# A nanobody against a Lactiplantibacillus 2'-5' RNA ligase family protein

The target, a 2'-5' RNA ligase family protein from Lactiplantibacillus, has this sequence: MRTILIFPTIPPTVSATIYQIRQQYDPLAPHIRPHLSLVFPFESSLSDAQLTRLIRAMVAKLSPFELTLDHLGTDHHGYFWLRVTTGNLLLTQLHDQLYADANLAPFLRSDLPYHPHLTLGHVAPTAVPAILARLAPLPLKFTTTVTTISAEHILANGDSDEVIRVILTQ

The starting nanobody is: DVQLQASGGGSVQAGGSLRLSCVASQNVLSENRVGWYRQVPGSQRERVALIEDYGTRYAGSVEGRFTISRDNAKNSIYLQMNNLKPEDSAVYYCRALVELVYWGQGTQVTVSS

Backbone model:
């Protein structure tokens, strides 16, 4: 089981708060640090070397770029997150380009639109409105520069094992 | 090009302690995404301890007993293993992720009951 994702550098002004929220509300917090998914979990015969070459080819002309994480959002099924504002189009383009590759295309869920986000929690759907109201006054907005694209193995215990780190060129 | 050298393994009775060391040929252990893994013959390597951007993470089976640390001046990371149990017996590997994963050669830990 592999994923392709971004591990953003979170500024010290907000990082402790984001980690505390995730520790309280996100069952994945013990397994993976804050992240933005590009390609969701998939099973493939690609080696790590082959997957590295695929990612490098796709980002060969991509320079480091800015993201702004802002605005609380929800899927109305128990997830809530910070949405990407600046950088949303570029992340959507990367997601679409990755899934256009023949090795990844079969795993695209065409019934689910891609909205770049950083998940803060997954709770009972009825609890989400109260949690969002509690989080709304917190200063969670941040801007960061993406310099790497990562890939991971999801281990049997659910742990994220980062094995690929492609550095964006300038 | 990057070489990692793990050492400090040995035989110990249950309840004992060991300290593992890993030294790098280059300054690659000062960055985050460094850690210790272990492997029992016939099984896959499992993550034991990791230093990442916001702190340290431990496997549930070792939390409270093992401590990962880093000494950047010596290009080294360490694993302090206390209250060792027979199920901790394995080959222990240090690991660094730069763009690629680099592994140390491993050091054997044997815990007798």
């Amino acid at each position: 089981m592999r994923t392709i994702l971004i591990f953003p550098t979170i500024p010290p002004t907000v990082s402790a708060t984001i980690y505390q929220i995730r520790q309280q509300y996100d069952p994945l917090a013990p397994h993976i640090r804050p992240h933005l998914s590009l390609v969701f979990p998939f099973e493939s015969s690609l080696s790590d070397a082959q997957l590295t070459r695929l990612i490098r080819a796709m980002v060969a002309k991509l320079s480091p770029f800015e993201l702004t994480l802002d605005h609380l959002g929800t899927d109305h099924h128990g997830y809530f997150w910070l949405r990407v504002t600046t950088g949303n189009l570029l992340l959507t383009q990367l997601h679409d380009q990755l899934y256009a590759d023949a090795n990844l295309a079969p795993f695209l869920r065409s019934d689910l639109p891609y909205h770049p986000h950083l998940t803060l929690g997954h709770v009972a759907p009825t609890a989400v409105p109260a949690i969002l109201a509690r989080l709304a006054p917190l200063p969670l907005k941040f801007t960061t520069t993406v310099t790497t694209i990562s890939a991971e193995h999801i281990l049997a215990n659910g742990d994220s094992d980062e094995v690929i780190r492609v550095i964006l060129t300038q | 090009d990057v070489q990692l050298q793990a050492s400090g393994g040995g035989s110990v009775q249950a309840g004992g302690s060991l300290r593992l060391s890993c030294v790098a040929s280059q300054n690659v252990l000062s960055e985050n995404r460094v850690g210790w893994y272990r492997q029992v013959p016939g099984s896959q390597r499992e993550r034991v301890a990791l230093i990442e951007d916001y702190g340290t993470r431990y496997a549930g089976s070792v939390e409270g007993r093992f401590t990962i640390s880093r000494d950047n001046a010596k290009n080294s990371i360490y694993l302090q293993m206390n209250n060792l149990k027979p199920e901790d017996s394995a080959v222990y590997y240090c690991r660094a992720l730069v763009e690629l994963v680099y592994w140390g050669q491993g050091t054997q830990v044997t815990v007798s009951s």

The site centres on a strand near the target's C-terminus, where the acidic D159, D161 and E162 lead into V163, I164, R165 and I167. Around it lie R33 in a loop, and Y19, A29, P30, H31 and R56 in helices. Numbering runs sequentially along each chain, not by an antibody scheme. Both chains have an R33, so I specify which is meant.

All structures here are predicted, and every outcome is computed from them rather than measured. Each step makes one mutation in the nanobody and is compared with the reference, the best design up to that point.

## CDR3 and CDR2 at the rim

The first step is L100→E in CDR3, where the leucine has no steady contact with the target. The mutant is predicted to bind more tightly and becomes the reference. The glutamate only grazes the target's V163, while the binder's Y37 stops packing on D161 and its V98 loses a backbone hydrogen bond to R165. These contacts do not explain the gain, though a polar side chain may simply suit a position with so little to pack against.

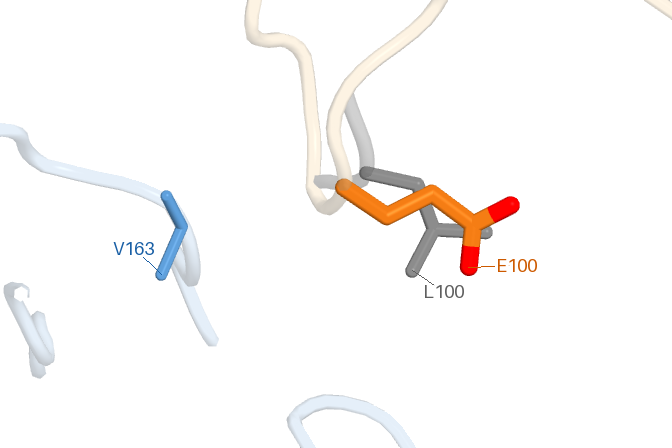
L100→E beside the target's V163, with the old side chain in gray, the new one in orange and target residues in blue. In every panel, a dashed line is a polar contact in that particular model; some don't hold up in repeat predictions, and the text doesn't count them.

D53→S changes a CDR2 aspartate that forms a salt bridge with the target's R33 in the starting design but only brushes it in the reference. Predicted binding is weaker. Serine makes no steady contact. The lost touch seems too light to account for this, but a negative charge can attract an arginine without close contact, and that pull may be what is missing.

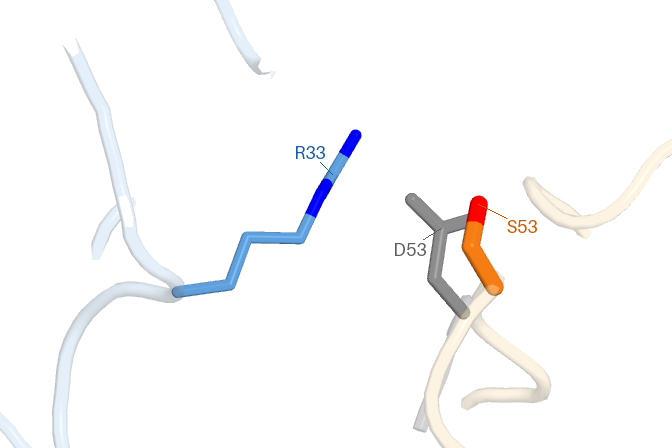
D53→S, shown with the target's R33.

Also in CDR2, R57 hydrogen-bonds to the backbone of the target's A29 and P30. With R57→K, predicted binding is about the same, and the reference keeps its arginine. Lysine retains the bond to P30 and gives up the one to A29. Another long, positive side chain apparently serves here, and the A29 bond looks dispensable.

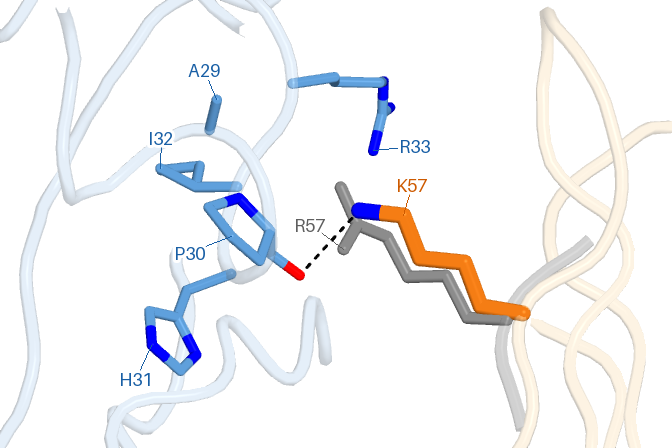
R57→K beside the target's segment from A29 to R33.

D53→W replaces the aspartate's light touch on the target's R33 with a large aromatic ring. This design is predicted to bind far more weakly. It has no reliable pose, so its contacts cannot be read. Serine and tryptophan both remove the charge, and the added bulk may be why tryptophan costs more.

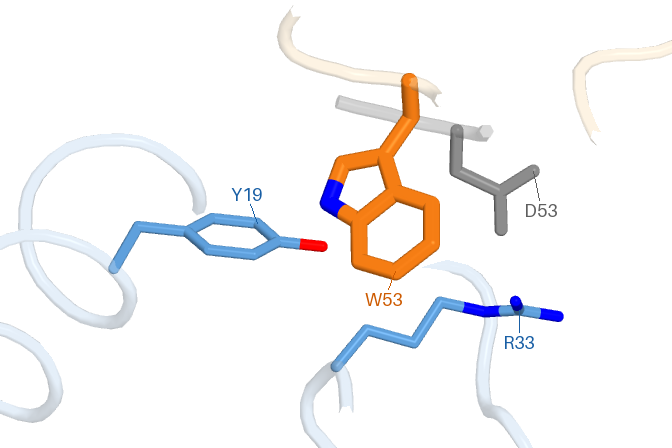
D53→W with the target's Y19 and R33.

## The charged patch and the strand

The binder's R33, in CDR1, packs on the target's R165 and sits close to the positive charges of both that residue and the target's R33. Reversing its charge with R33→E gives a design predicted to bind more weakly. The glutamate does form a salt bridge with the target's R33, but it lies near the acidic E162 and no longer packs on R165. The patch carries both signs of charge, so the swap probably trades one repulsion for another while giving up packing.

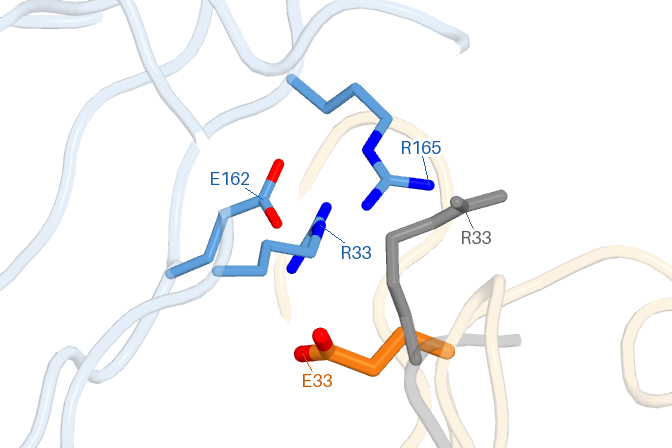
The binder's R33→E among the target's R33, E162 and R165.

E99→A shortens a CDR3 residue that forms a salt bridge with the target's R56, packs on I167 and hydrogen-bonds to R165, backbone to backbone. Predicted binding is far weaker. Alanine merely skims R56, V163, I164 and R165. Even the backbone bond goes, although alanine has the atoms to make it, which suggests that the glutamate side chain helps hold the loop against the strand.

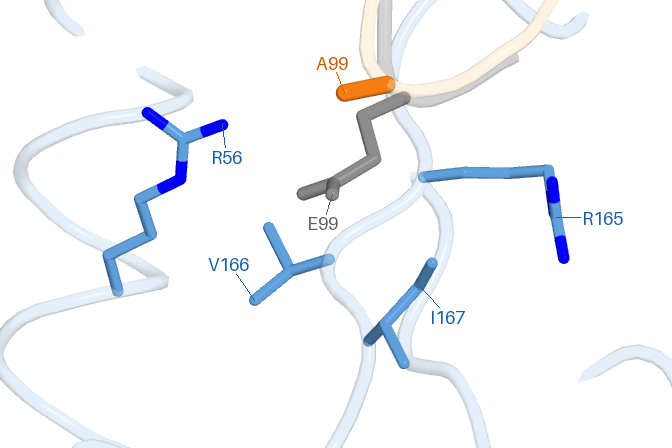
E99→A with the target's R56, R165, V166 and I167.

The binder's L97 packs on E162, V163 and R165 of the same strand. L97→I, which only moves the branch in the side chain, is predicted to bind more weakly. Isoleucine keeps those partners and adds I164. The binder's R33 also comes to pack on the target's R33, and V98 regains its backbone bond to R165. The contacts do not account for the loss; possibly a branch so near the main chain fits this spot less comfortably.

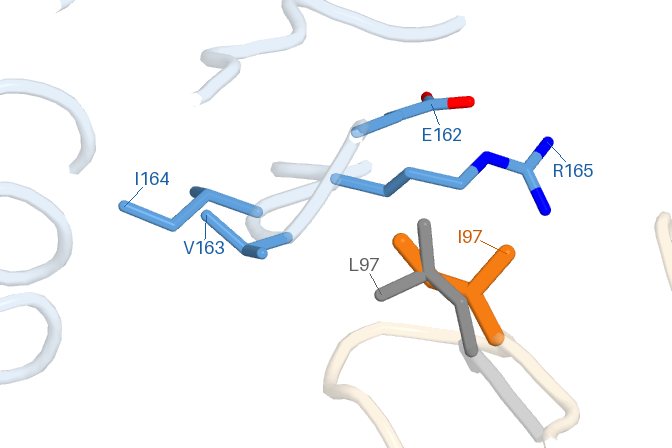
L97→I against the target's E162, V163, I164 and R165.

Next door, V98→W enlarges a residue that only just reaches the target's R165. The mutant is predicted to bind more weakly. Tryptophan packs on I167 and makes a backbone hydrogen bond to R165, so again the new contacts give no reason for the decline. Fitting the ring may carry a cost for the loop that outweighs them.

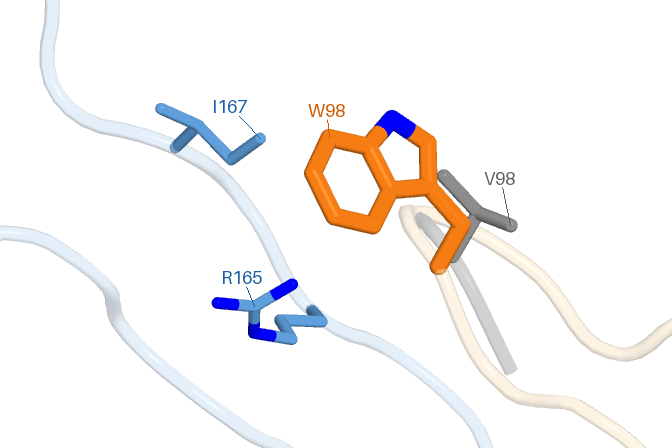
V98→W beside the target's R165 and I167.

L97→Y puts an aromatic ring where leucine rests on the target's E162, V163 and R165. The design is predicted to bind far more weakly, and the model cannot place it with confidence. Taken with isoleucine, this suggests a snug space that is sensitive to shape and more so to size.

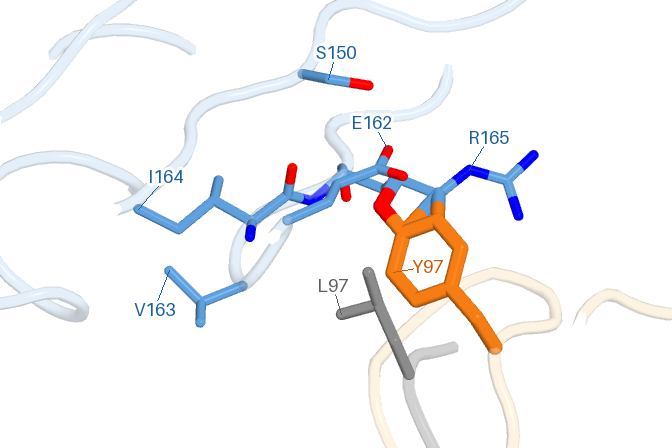
L97→Y with the target's S150 and the strand from E162 to R165.

## The helical edge and the neighbouring arginines

R57→F removes the side chain that hydrogen-bonds to the target's backbone at A29 and P30. Predicted binding is essentially unchanged, and the mutation is not carried forward. Phenylalanine only brushes P30. Elsewhere, in the binder's framework, Y37 packs on D161 again, and Q44 packs on L155 and hydrogen-bonds to the backbone of A156. Either a large side chain is enough at position 57, or these framework contacts make up for the lost bonds.

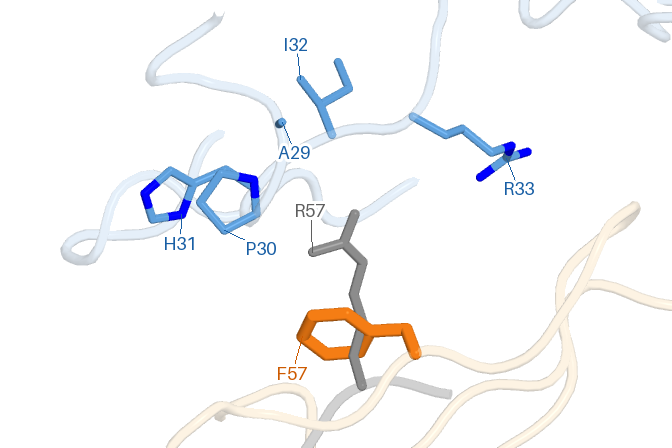
R57→F near the target's A29, P30, H31, I32 and R33.

In CDR1, R33→Y replaces the binder arginine that packs on R165 and crowds the like charges of the target's R33 and R165. This design is predicted to bind more tightly, and it becomes the reference, now carrying R33→Y/L100→E. Tyrosine packs on both target arginines, and the Y37 and Q44 contacts seen with R57→F appear here too. A neutral ring can lie against arginine side chains without being repelled by them or by E162. That plausibly explains why it does better than either charge, although the framework contacts may contribute.

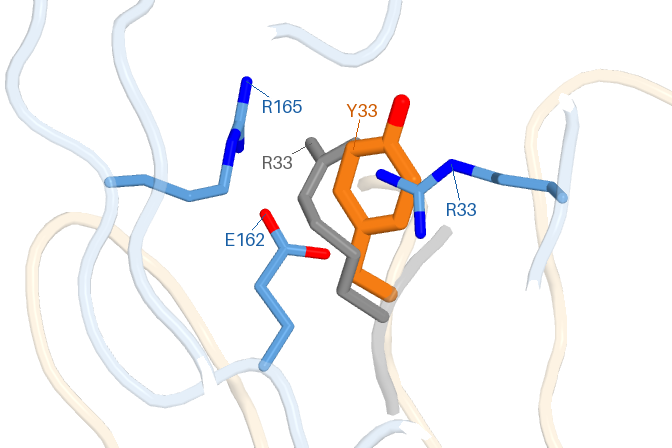
The binder's R33→Y with the target's R33, E162 and R165.

## CDR3 along the strand, CDR2 beside it

At the base of CDR3, R95 forms a salt bridge with the target's D161 and hydrogen-bonds to the backbone of E162. R95→W is predicted to bind far more weakly. No dependable pose emerges, so the reason must come from chemistry: tryptophan has no positive charge to offer the aspartate, and its rigid ring is unlikely to reach the backbone as arginine does.

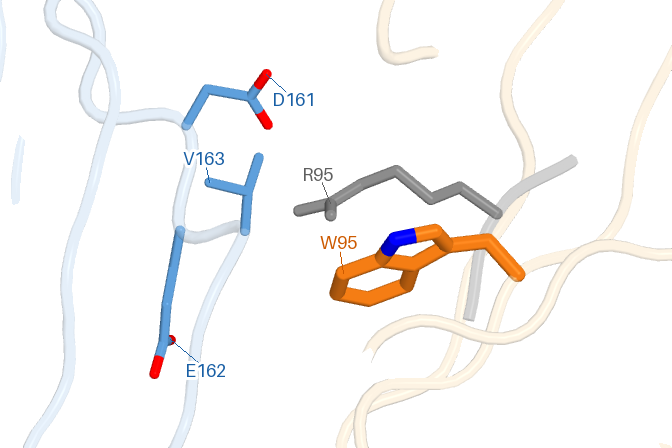
R95→W beside the target's D161, E162 and V163.

E99→Y substitutes a ring for the glutamate that pairs with the target's R56, bonds to the R165 backbone and packs on I167. Predicted binding is much weaker. Tyrosine keeps the packing on I167 but loses the salt bridge and the backbone bond. Since a small and a large neutral residue fare similarly, the charge pair with R56 is probably what matters, and packing alone does not replace it.

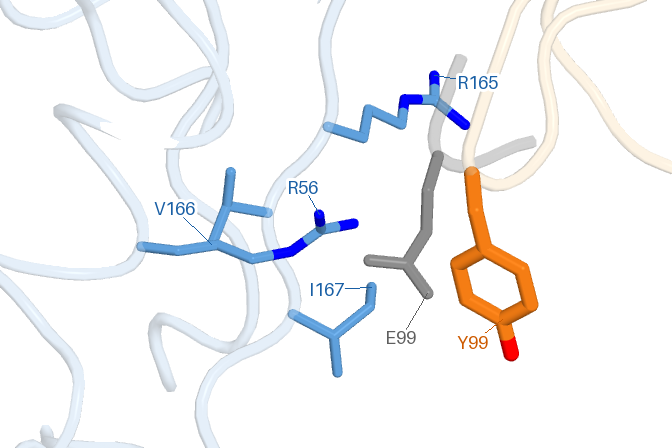
E99→Y with the target's R56 and R165 to I167.

L97→W brings the largest side chain to the leucine's seat on the target's E162, V163 and R165. Like the tyrosine mutant, it is predicted to bind far more weakly and has no trustworthy pose. The likely reading is that an aromatic ring here keeps CDR3 from settling onto the strand.

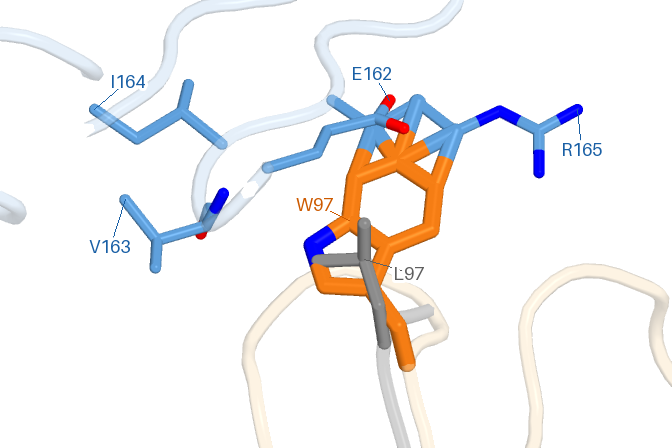
L97→W against the target's strand from E162 to R165.

R57→A trims the CDR2 arginine that bonds to the target's A29 and P30 down to a methyl group. The mutant is predicted to bind far more weakly. Alanine has no steady contact with the target. Lysine and phenylalanine were tolerated, albeit in the earlier reference, so the position seems to need enough length or bulk to reach P30 more than it needs a charge.

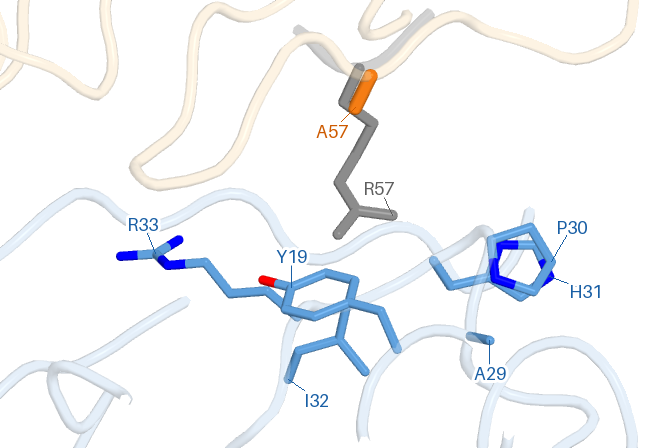
R57→A with the target's Y19 and the segment from A29 to R33.

R95→P exchanges the arginine that engages the target's D161 and E162 for a ring that constrains the main chain. Predicted binding is much weaker. Proline makes no steady contact, and the binder's Y33 and Y37 lose their packing on R165 and D161. Its Y54 gives up a hydrogen bond to the I10 backbone and instead engages S15 and A16. The nanobody appears to shift on the surface. As with tryptophan, the lost pairing with D161 is a likely cause, and proline may also distort the base of the loop.

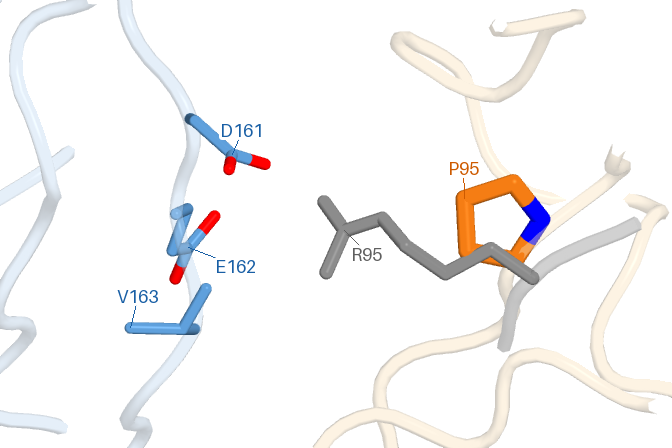
R95→P with the target's D161, E162 and V163.

## The whole interface

The best design overall is R33→Y/L100→E. It is predicted to bind far more tightly than the starting nanobody, with moderate confidence in the modelled interface.

Its sequence is: DVQLQASGGGSVQAGGSLRLSCVASQNVLSENYVGWYRQVPGSQRERVALIEDYGTRYAGSVEGRFTISRDNAKNSIYLQMNNLKPEDSAVYYCRALVEEVYWGQGTQVTVSS

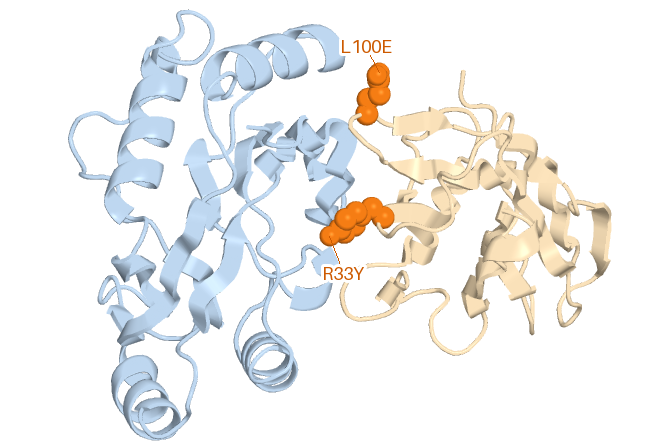
The final complex, with the target in pale blue, the binder in pale orange and the side chains changed by R33→Y/L100→E as orange spheres.

## What this target wants

The predictions favor a CDR3 laid along the target's strand and held by complementary charges: arginine at binder position 95 for D161, and glutamate at 99 for R56. Between them, leucine at 97 suits the surface of E162, V163 and R165 better than isoleucine and far better than an aromatic ring. Valine at 98 is preferred to tryptophan, and glutamate at 100 to leucine, though the contacts explain neither preference.

Against the target's R33 and R165, the predictions favor a neutral tyrosine at binder position 33 over either charge. In CDR2 they favor aspartate at 53 and a long or bulky side chain at 57, within reach of P30. The binder's Y37, Q44, R47, E52 and Y54 also contact the target in the final model, but their importance is untested.

The changes to avoid, on these predictions, are removing the charges at 95 and 99, putting large rings at 53 or 97, and cutting 57 down to alanine. Extra contacts alone are a poor guide, since mutations at 97 and 98 add them and still weaken predicted binding.